# Fitting a minibinder to a Stenotrophomonas response regulator

This site on a Stenotrophomonas two-component response regulator mixes acidic side chains, hydrophobic patches and a loop bearing positive charges. How can a 75-residue minibinder cover the greasy parts while satisfying the polar groups beside them?

Target: MSTPIRVLLVEDQEDLRELLADVIQGAGAEVRTAETANAAMALLREGYRCDVLFSDIHMPGTLSGADLASYVQRTLPEATVILASGHPRFQLAPLPAGTLFLQKPFRLNQFMELIQPRA

Starting binder: SRREREIERQIAFMLRLLRRKKRRIDRRARRGGEDGRRVLRFYRRILDTLIRRVERGGLDEDEAFQALMALARAQ

Backbone model:
């Protein structure tokens, strides 16, 4: 029917990144991974287009998930942007408008609902 | 039936996740030092137990996901 949803997954912890990538692929989506916001930004600037950005907020490097969110919302306005953290939202600086937030640890259904195409 | 096919899909999904994690553990154990190998053998036993529970219908998708999330944090 249609092309699979393309997910850019940004997570610095290898085991968690691999688990989440396996889940995304098992759901029928295409996944591209990055270990840092800087690496993910490079992919985006080179022309990679995603339908969903799923990123930690804080990772090693000079850029954050919020920086990625702002870029994607500006350049790929149809994309869903999801930011994740181990901290509750009220403990975090304001997130870019229109981003979705997911606190770790999260349930499989929460994750799956966010990465699927929809309204 | 549609329900039976969905149950089979869920079991296959869980086993794929657990078995992929087990393969990664096995690869890391071959490269690790003695202390690392002991820790990885413990995780391997946990994964074998989870796989058996899935094969017997004793674990659902979220339970398997939560177990894998917990293992990822422990490493």
């Amino acid at each position: 029917m249609s092309t699979p949803i393309r997910v850019l997954l940004v997570e610095d912890q290898e085991d968690l990144r691999e688990l989440l990538a396996d889940v995304i692929q098992g759901a029928g989506a295409e996944v591209r991974t990055a270990e840092t916001a800087n690496a993910a930004m490079a992919l985006l600037r080179e022309g990679y287009r995603c339908d969903v950005l799923f990123s930690d907020i804080h990772m090693p490097g000079t850029l954050s998930g919020a920086d990625l969110a702002s870029y994607v919302q500006r350049t790929l306005p149809e994309a869903t942007v999801i930011l994740a953290s181990g901290h509750p939202r009220f403990q975090l600086a304001p997130l870019p408008a229109g981003t979705l937030f997911l606190q770790k640890p999260f349930r499989l259904n929460q994750f799956m609902e966010l990465i699927q195409p929809r309204a | 039936s549609r329900r039976e096919r969905e149950i089979e899909r869920q079991i296959a999904f869980m086993l794929r996740l657990l078995r992929r994690k087990k393969r990664r553990i096995d690869r890391r154990a071959r490269r690790g030092g003695e202390d690392g190998r002991r820790v990885l053998r413990f995780y391997r036993r946990i994964l074998d137990t989870l796989i058996r529970r899935v094969e017997r219908g004793g674990l659902d998708e979220d339970e398997a996901f939560q177990a894998l999330m917990a293992l990822a944090r422990a490493q």

All structures and binding effects here are computed, and none has been tested experimentally. Each candidate modifies the current lead, initially the starting binder, and is compared with it.

## R28P/D62N/F65Y

On binder helix 1, R28 pairs with target D15. On helix 3, D62 hydrogen-bonds to target L108's backbone, and F65 rests against target L19, L20, V23 and residues 106–108. Is R28P/D62N/F65Y likely to reinforce the interaction?

Result: No, it is likely to be badly undermined. The model finds no convincing placement. Proline may disrupt helix 1, and tyrosine may bury an unsatisfied hydroxyl.

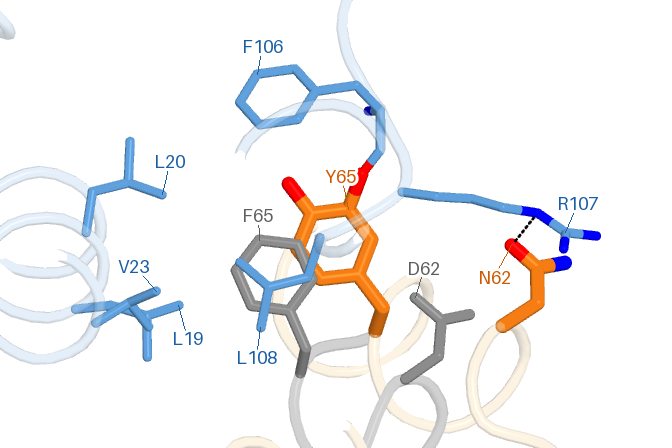
F65Y and D62N near target L19, V23, R107 and L108, with old side chains gray, new ones orange and target residues blue. Dashes in these pictures mark polar contacts in a single prediction; the text goes by what most predictions agree on, which may be fewer bonds.

## F13K/R24G/M69I

Binder F13 covers target V23 and G26, R24 pairs with target E18 and D22, and M69, on helix 3, touches target L16 and L19. Does F13K/R24G/M69I tend to improve or spoil binding?

Result: It is predicted to spoil it severely. No reliable complex emerges, plausibly because charge enters a nonpolar patch while glycine removes salt bridges.

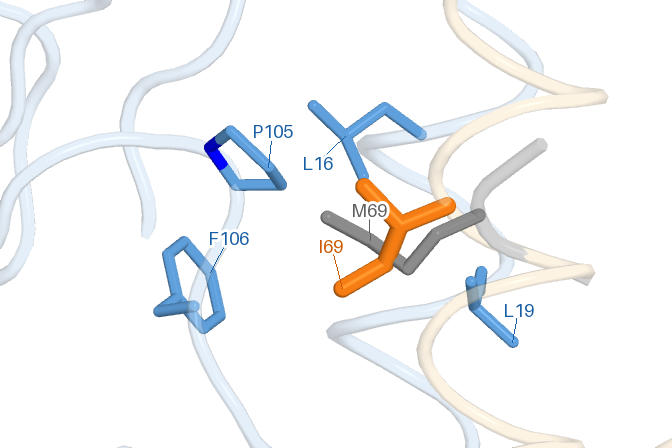
M69I near target L16, L19, P105 and F106.

## R24Q/F65V/L68I

Binder R24 engages the target's acids, while F65 and L68 share target L19. How will R24Q/F65V/L68I affect complex formation?

Result: It is predicted to be strongly disfavoured. The binding mode becomes uncertain. Glutamine lacks the charge, valine covers less surface, and beta-branched residues suit helices poorly, so each could contribute.

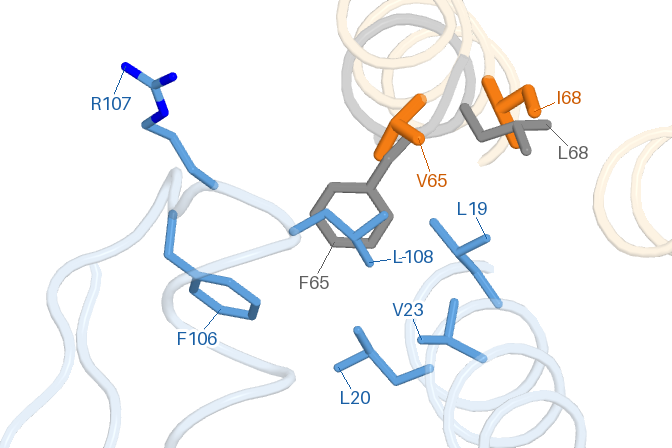
F65V and L68I, overlaid on the lead's pose, near target L19, V23 and L108.

## D62Y

Binder D62 lies against target R107 and hydrogen-bonds to L108's backbone. If we make D62Y, do we lose affinity?

Result: Yes, predicted affinity falls sharply. Tyrosine still touches R107 but loses the hydrogen bond, and binder F65 leaves target L20 and V23. Despite new contacts elsewhere, the ring seems a poor replacement for a compact acceptor.

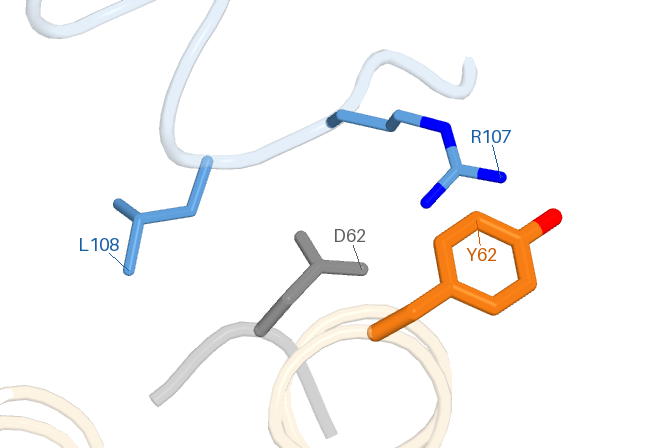
D62Y beside target R107 and L108.

## L17M/M69A/R73K

Binder L17, on helix 1, touches target D22 and V23. M69 covers the target's leucines, and R73, on helix 3, has no consistent partner. Is L17M/M69A/R73K likely to strengthen the interaction?

Result: No, it is likely to be much weaker. The binder cannot be placed reliably, perhaps because alanine leaves a gap over target L16 and L19.

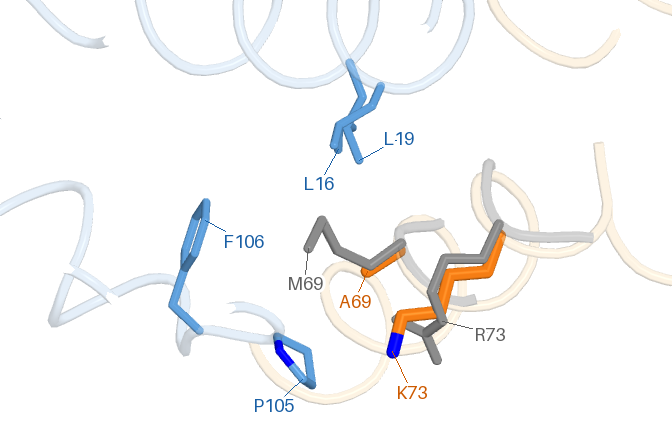
M69A and R73K, overlaid on the lead's pose, near target L16, L19 and P105.

## R28D/Q66D/R73D

Binder R28 pairs with target D15, Q66 on helix 3 hydrogen-bonds to target F106's backbone, and R73 is unengaged. Would R28D/Q66D/R73D help or harm binding?

Result: It is predicted to harm it greatly. No trustworthy arrangement appears. The added aspartates may be repelled by the target's acids, especially D15.

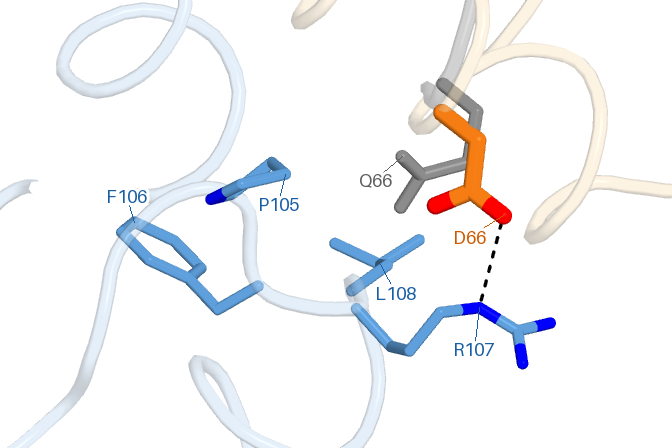
Q66D beside target P105, F106, R107 and L108.

## I7R/M14V/Q75M

Binder I7 and M14, on helix 1, make no lasting target contact, while the terminal Q75 touches target D15. What does I7R/M14V/Q75M do to complex formation?

Result: It is predicted to be favoured, and this becomes the current lead. R7 stays unengaged, V14 grazes target L108, and M75 still touches D15. Binder F13 gains target L108, L17 gains L19, and Q66 gains P105, while E61 leaves L108 and F65 leaves L20. A subtle reseating may explain the gain, but no substitution can be credited alone.

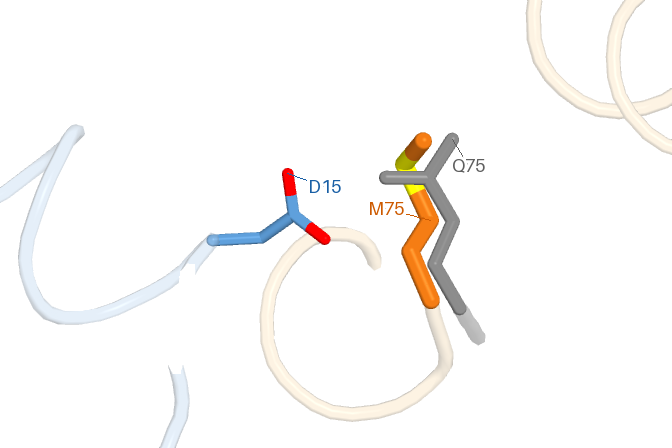
Q75M beside target D15.

## L68Q/A72S/R73Y

On binder helix 3, L68 touches target L19, A72 meets D15 and L16, and R73 now reaches L16 and forms a backbone hydrogen bond with target Q13. Does L68Q/A72S/R73Y cost affinity?

Result: Yes, predicted affinity drops steeply. Q68 and S72 keep their partners but put polar groups against leucines, probably at a cost. Y73 touches target L16 and K104 without the Q13 bond, and binder M69 leaves L19.

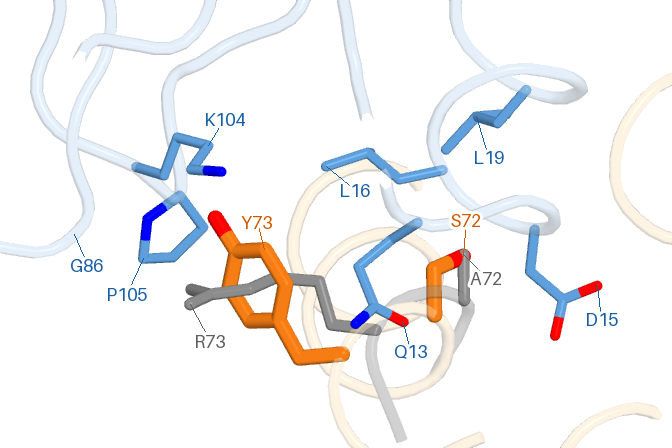
R73Y and A72S near target Q13, D15, L16 and K104.

## F13H/V14I/R20Y

On binder helix 1, F13 spans target V23, G26, L108 and M112, V14 skims L108, and R20 pairs with D22. Is F13H/V14I/R20Y likely to reinforce the interaction?

Result: No, it is likely to be severely undermined. The model settles on no clear complex. Histidine may be too polar for F13's patch, though its effect is not isolated.

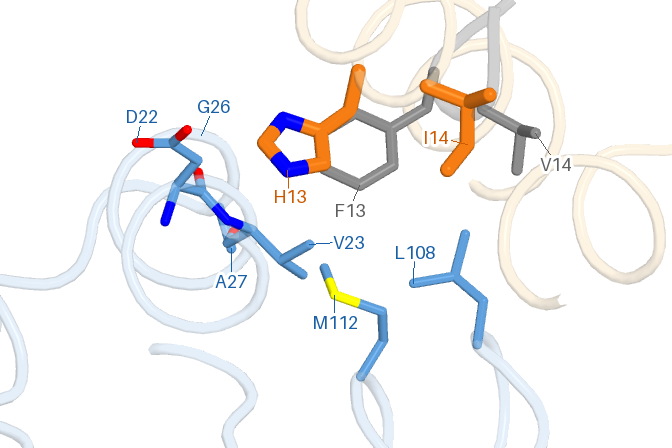
F13H and V14I near target V23, G26, L108 and M112.

## R28K

Binder R28 forms a salt bridge with target D15. Does R28K tend to improve or spoil binding?

Result: In the model it seems to do neither, so the lead stands. Lysine keeps the bridge, suggesting that either positive group serves.

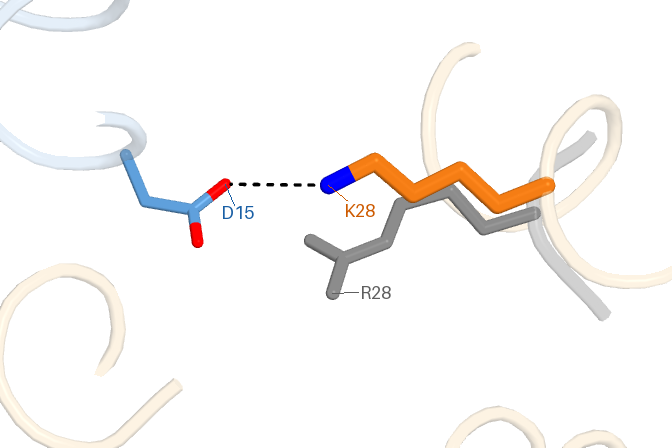
R28K beside target D15.

## Q66V

Binder Q66 now rests against target P105. How will Q66V affect complex formation?

Result: It is predicted to be favoured, making this the current lead. Valine touches the same proline. No new partner explains the gain, but a nonpolar side chain probably suits that ring better than an amide.

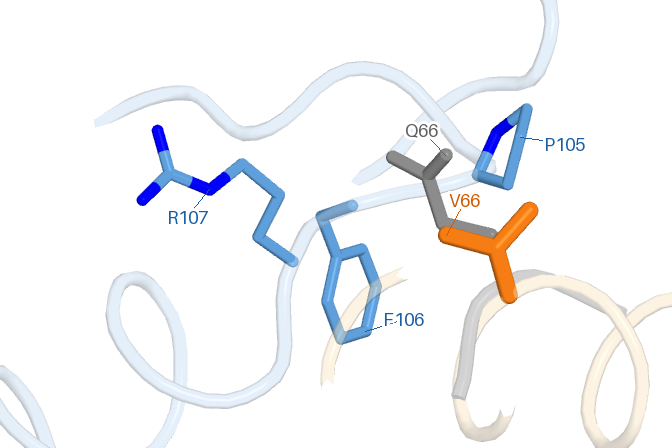
Q66V beside target P105, F106 and R107.

## D62N

Binder D62 now has both a salt bridge to target R107 and the hydrogen bond to L108's backbone. If we make D62N, do we lose affinity?

Result: No, predicted affinity is about the same, and the lead retains D62. Asparagine loses the bridge but keeps the hydrogen bond, so compact shape and hydrogen bonding appear more important than charge.

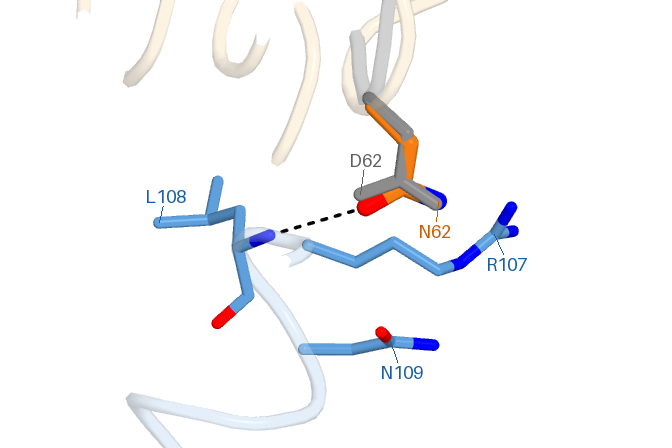
D62N beside target R107, L108 and N109.

## R20T

Binder R20 lies against target D22 and forms a salt bridge with it. Is R20T likely to strengthen the interaction?

Result: No, it is likely left about as it is, and R20 stays. Threonine only brushes D22. The bridge may be dispensable because binder R24 can pair with the same acid.

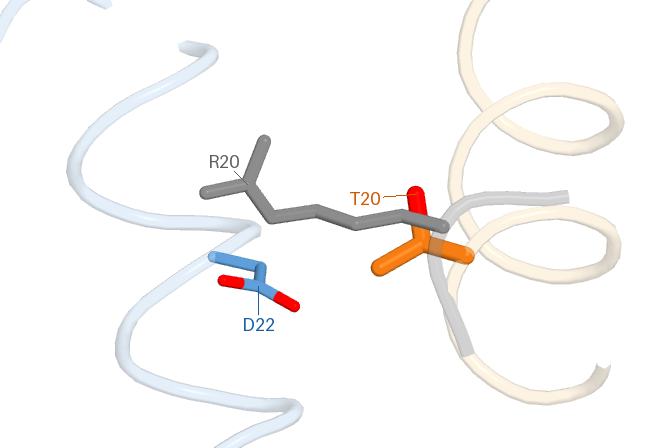
R20T beside target D22.

## R28K with V66 present

Binder R28 still pairs with target D15. Does R28K help or harm binding in this background?

Result: Again it is predicted to do neither, and the lead is unchanged. Lysine preserves the charge pair.

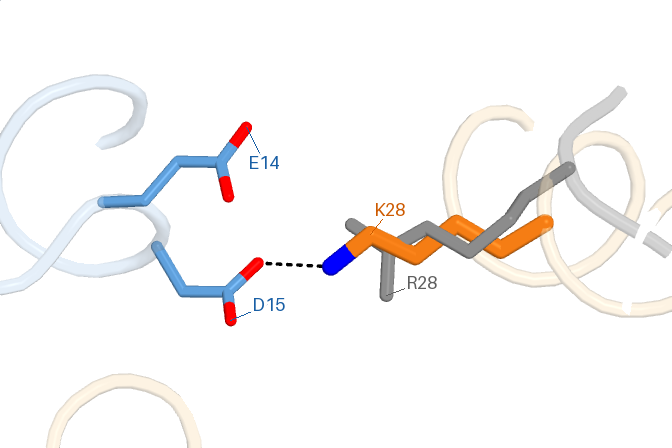
R28K near target E14 and D15.

## F13L/L17F/R28A

Binder F13 covers the patch around target V23, L17 touches L19, D22 and V23, and R28 pairs with D15. What does F13L/L17F/R28A do to complex formation?

Result: It is predicted to be heavily disfavoured. No dependable docking emerges. Moving the ring one helical turn may spoil the fit, and alanine cannot form the salt bridge.

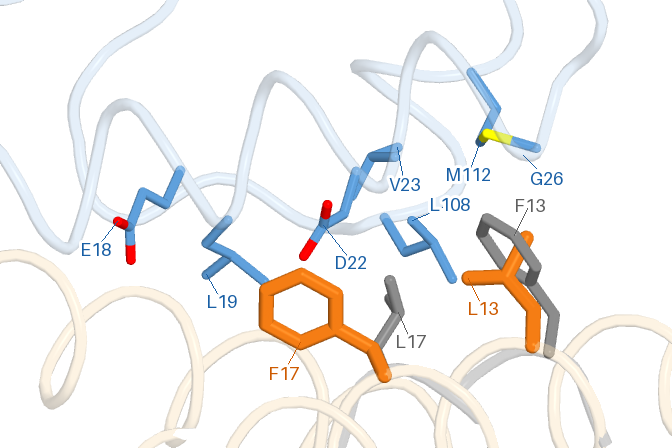
F13L and L17F, overlaid on the lead's pose, near target L19, V23 and L108.

## R28K/M69A/A72P

Binder R28 pairs with target D15, M69 spans L16, L19, P105 and F106, and A72 meets D15 and L16. Does R28K/M69A/A72P cost affinity?

Result: Yes, predicted affinity falls greatly. The placement is unresolved. Since R28K alone is neutral, the likelier causes are lost methionine packing and a proline distorting helix 3.

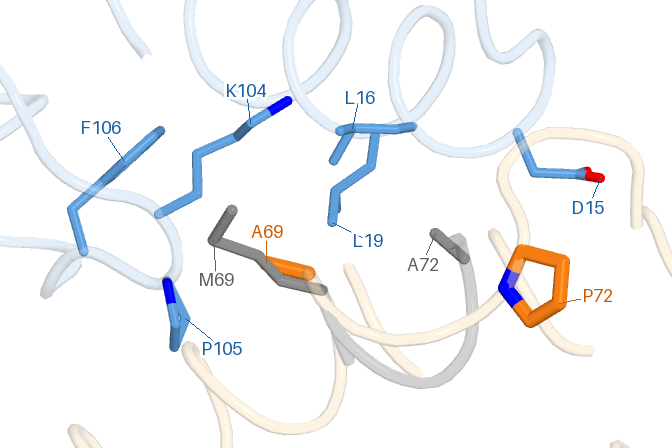
M69A and A72P, overlaid on the lead's pose, near target D15, L16 and F106.

## K21T/R28K/R73M

Binder K21, on helix 1, and R28 both pair with target D15. R73 contacts target Q13 and L16 but sits near the like-charged K104. Is K21T/R28K/R73M likely to reinforce the interaction?

Result: Yes, it is likely reinforced, and this becomes the current lead. T21 gives up its bridge and grazes target L19, while K28 holds D15. M73 keeps the Q13 backbone hydrogen bond and lies against L16, K104 and P105, although binder D62, F65 and M69 each shed some packing. Relief of repulsion is a plausible explanation, but R73M is not tested alone.

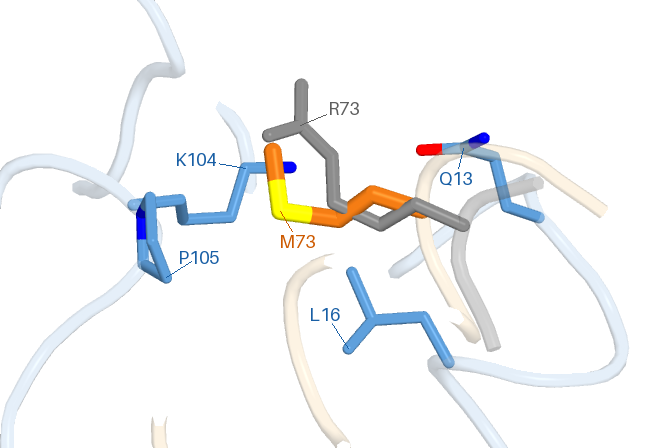
R73M among target Q13, L16, K104 and P105.

## F65V/A70Y/M75R

On binder helix 3, F65 touches target V23, R107 and L108, and A70 skims P105. The terminal M75 meets target D15. Would F65V/A70Y/M75R improve or spoil binding?

Result: It is predicted to spoil it badly, so the lead stands. No credible complex forms in the model. Valine may underfill F65's space, and tyrosine may crowd the target loop.

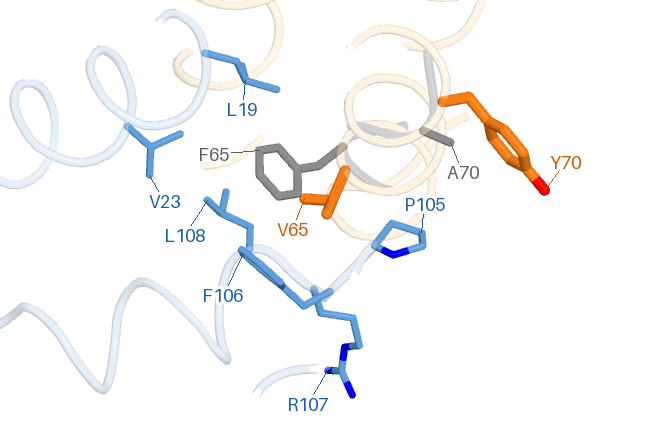
F65V and A70Y, overlaid on the lead's pose, near target V23, P105 and L108.

## What this target wants

The best design carries I7R/M14V/K21T/R28K/Q66V/R73M/Q75M. Its interface is modelled with confidence, and its predicted binding is far better than the starting binder's.

Final binder: SRRERERERQIAFVLRLLRRTKRRIDRKARRGGEDGRRVLRFYRRILDTLIRRVERGGLDEDEAFVALMALAMAM

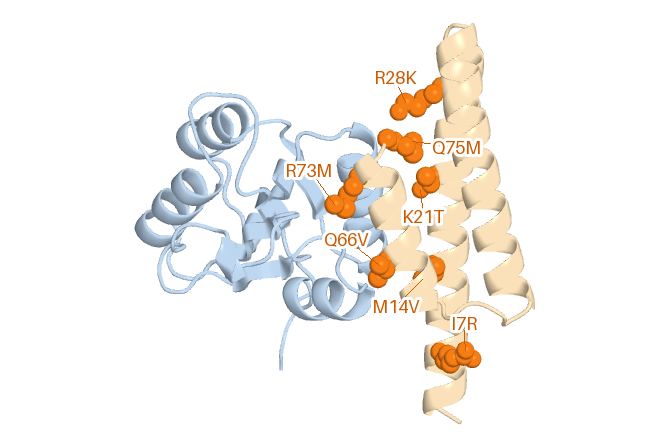
The final complex, with the target pale blue, the binder pale orange and side chains that differ from the start as orange spheres.

The predictions favour a hydrophobic core: binder F13 and F65 over target V23 and L108, L17 and L68 on L19, and M69 and a small A72 against L16. Support for these comes from contacts and combined substitutions, so their individual importance is uncertain. Beside target P105 they favour nonpolar V66, the clearest single gain, and the best design places uncharged M73 near K104.

Around that core, the predictions favour positive residues facing the target's acids: R24 for E18 and D22, and arginine or lysine at 28 for D15. The bridges from binder positions 20 and 21 look expendable. Position 62 suits a compact aspartate or asparagine beside target R107 and L108.

The models argue against a bulky ring at 62 and, more tentatively, against shrinking F65 or M69, making the core polar, adding acids near target D15, or putting proline in the binding helices.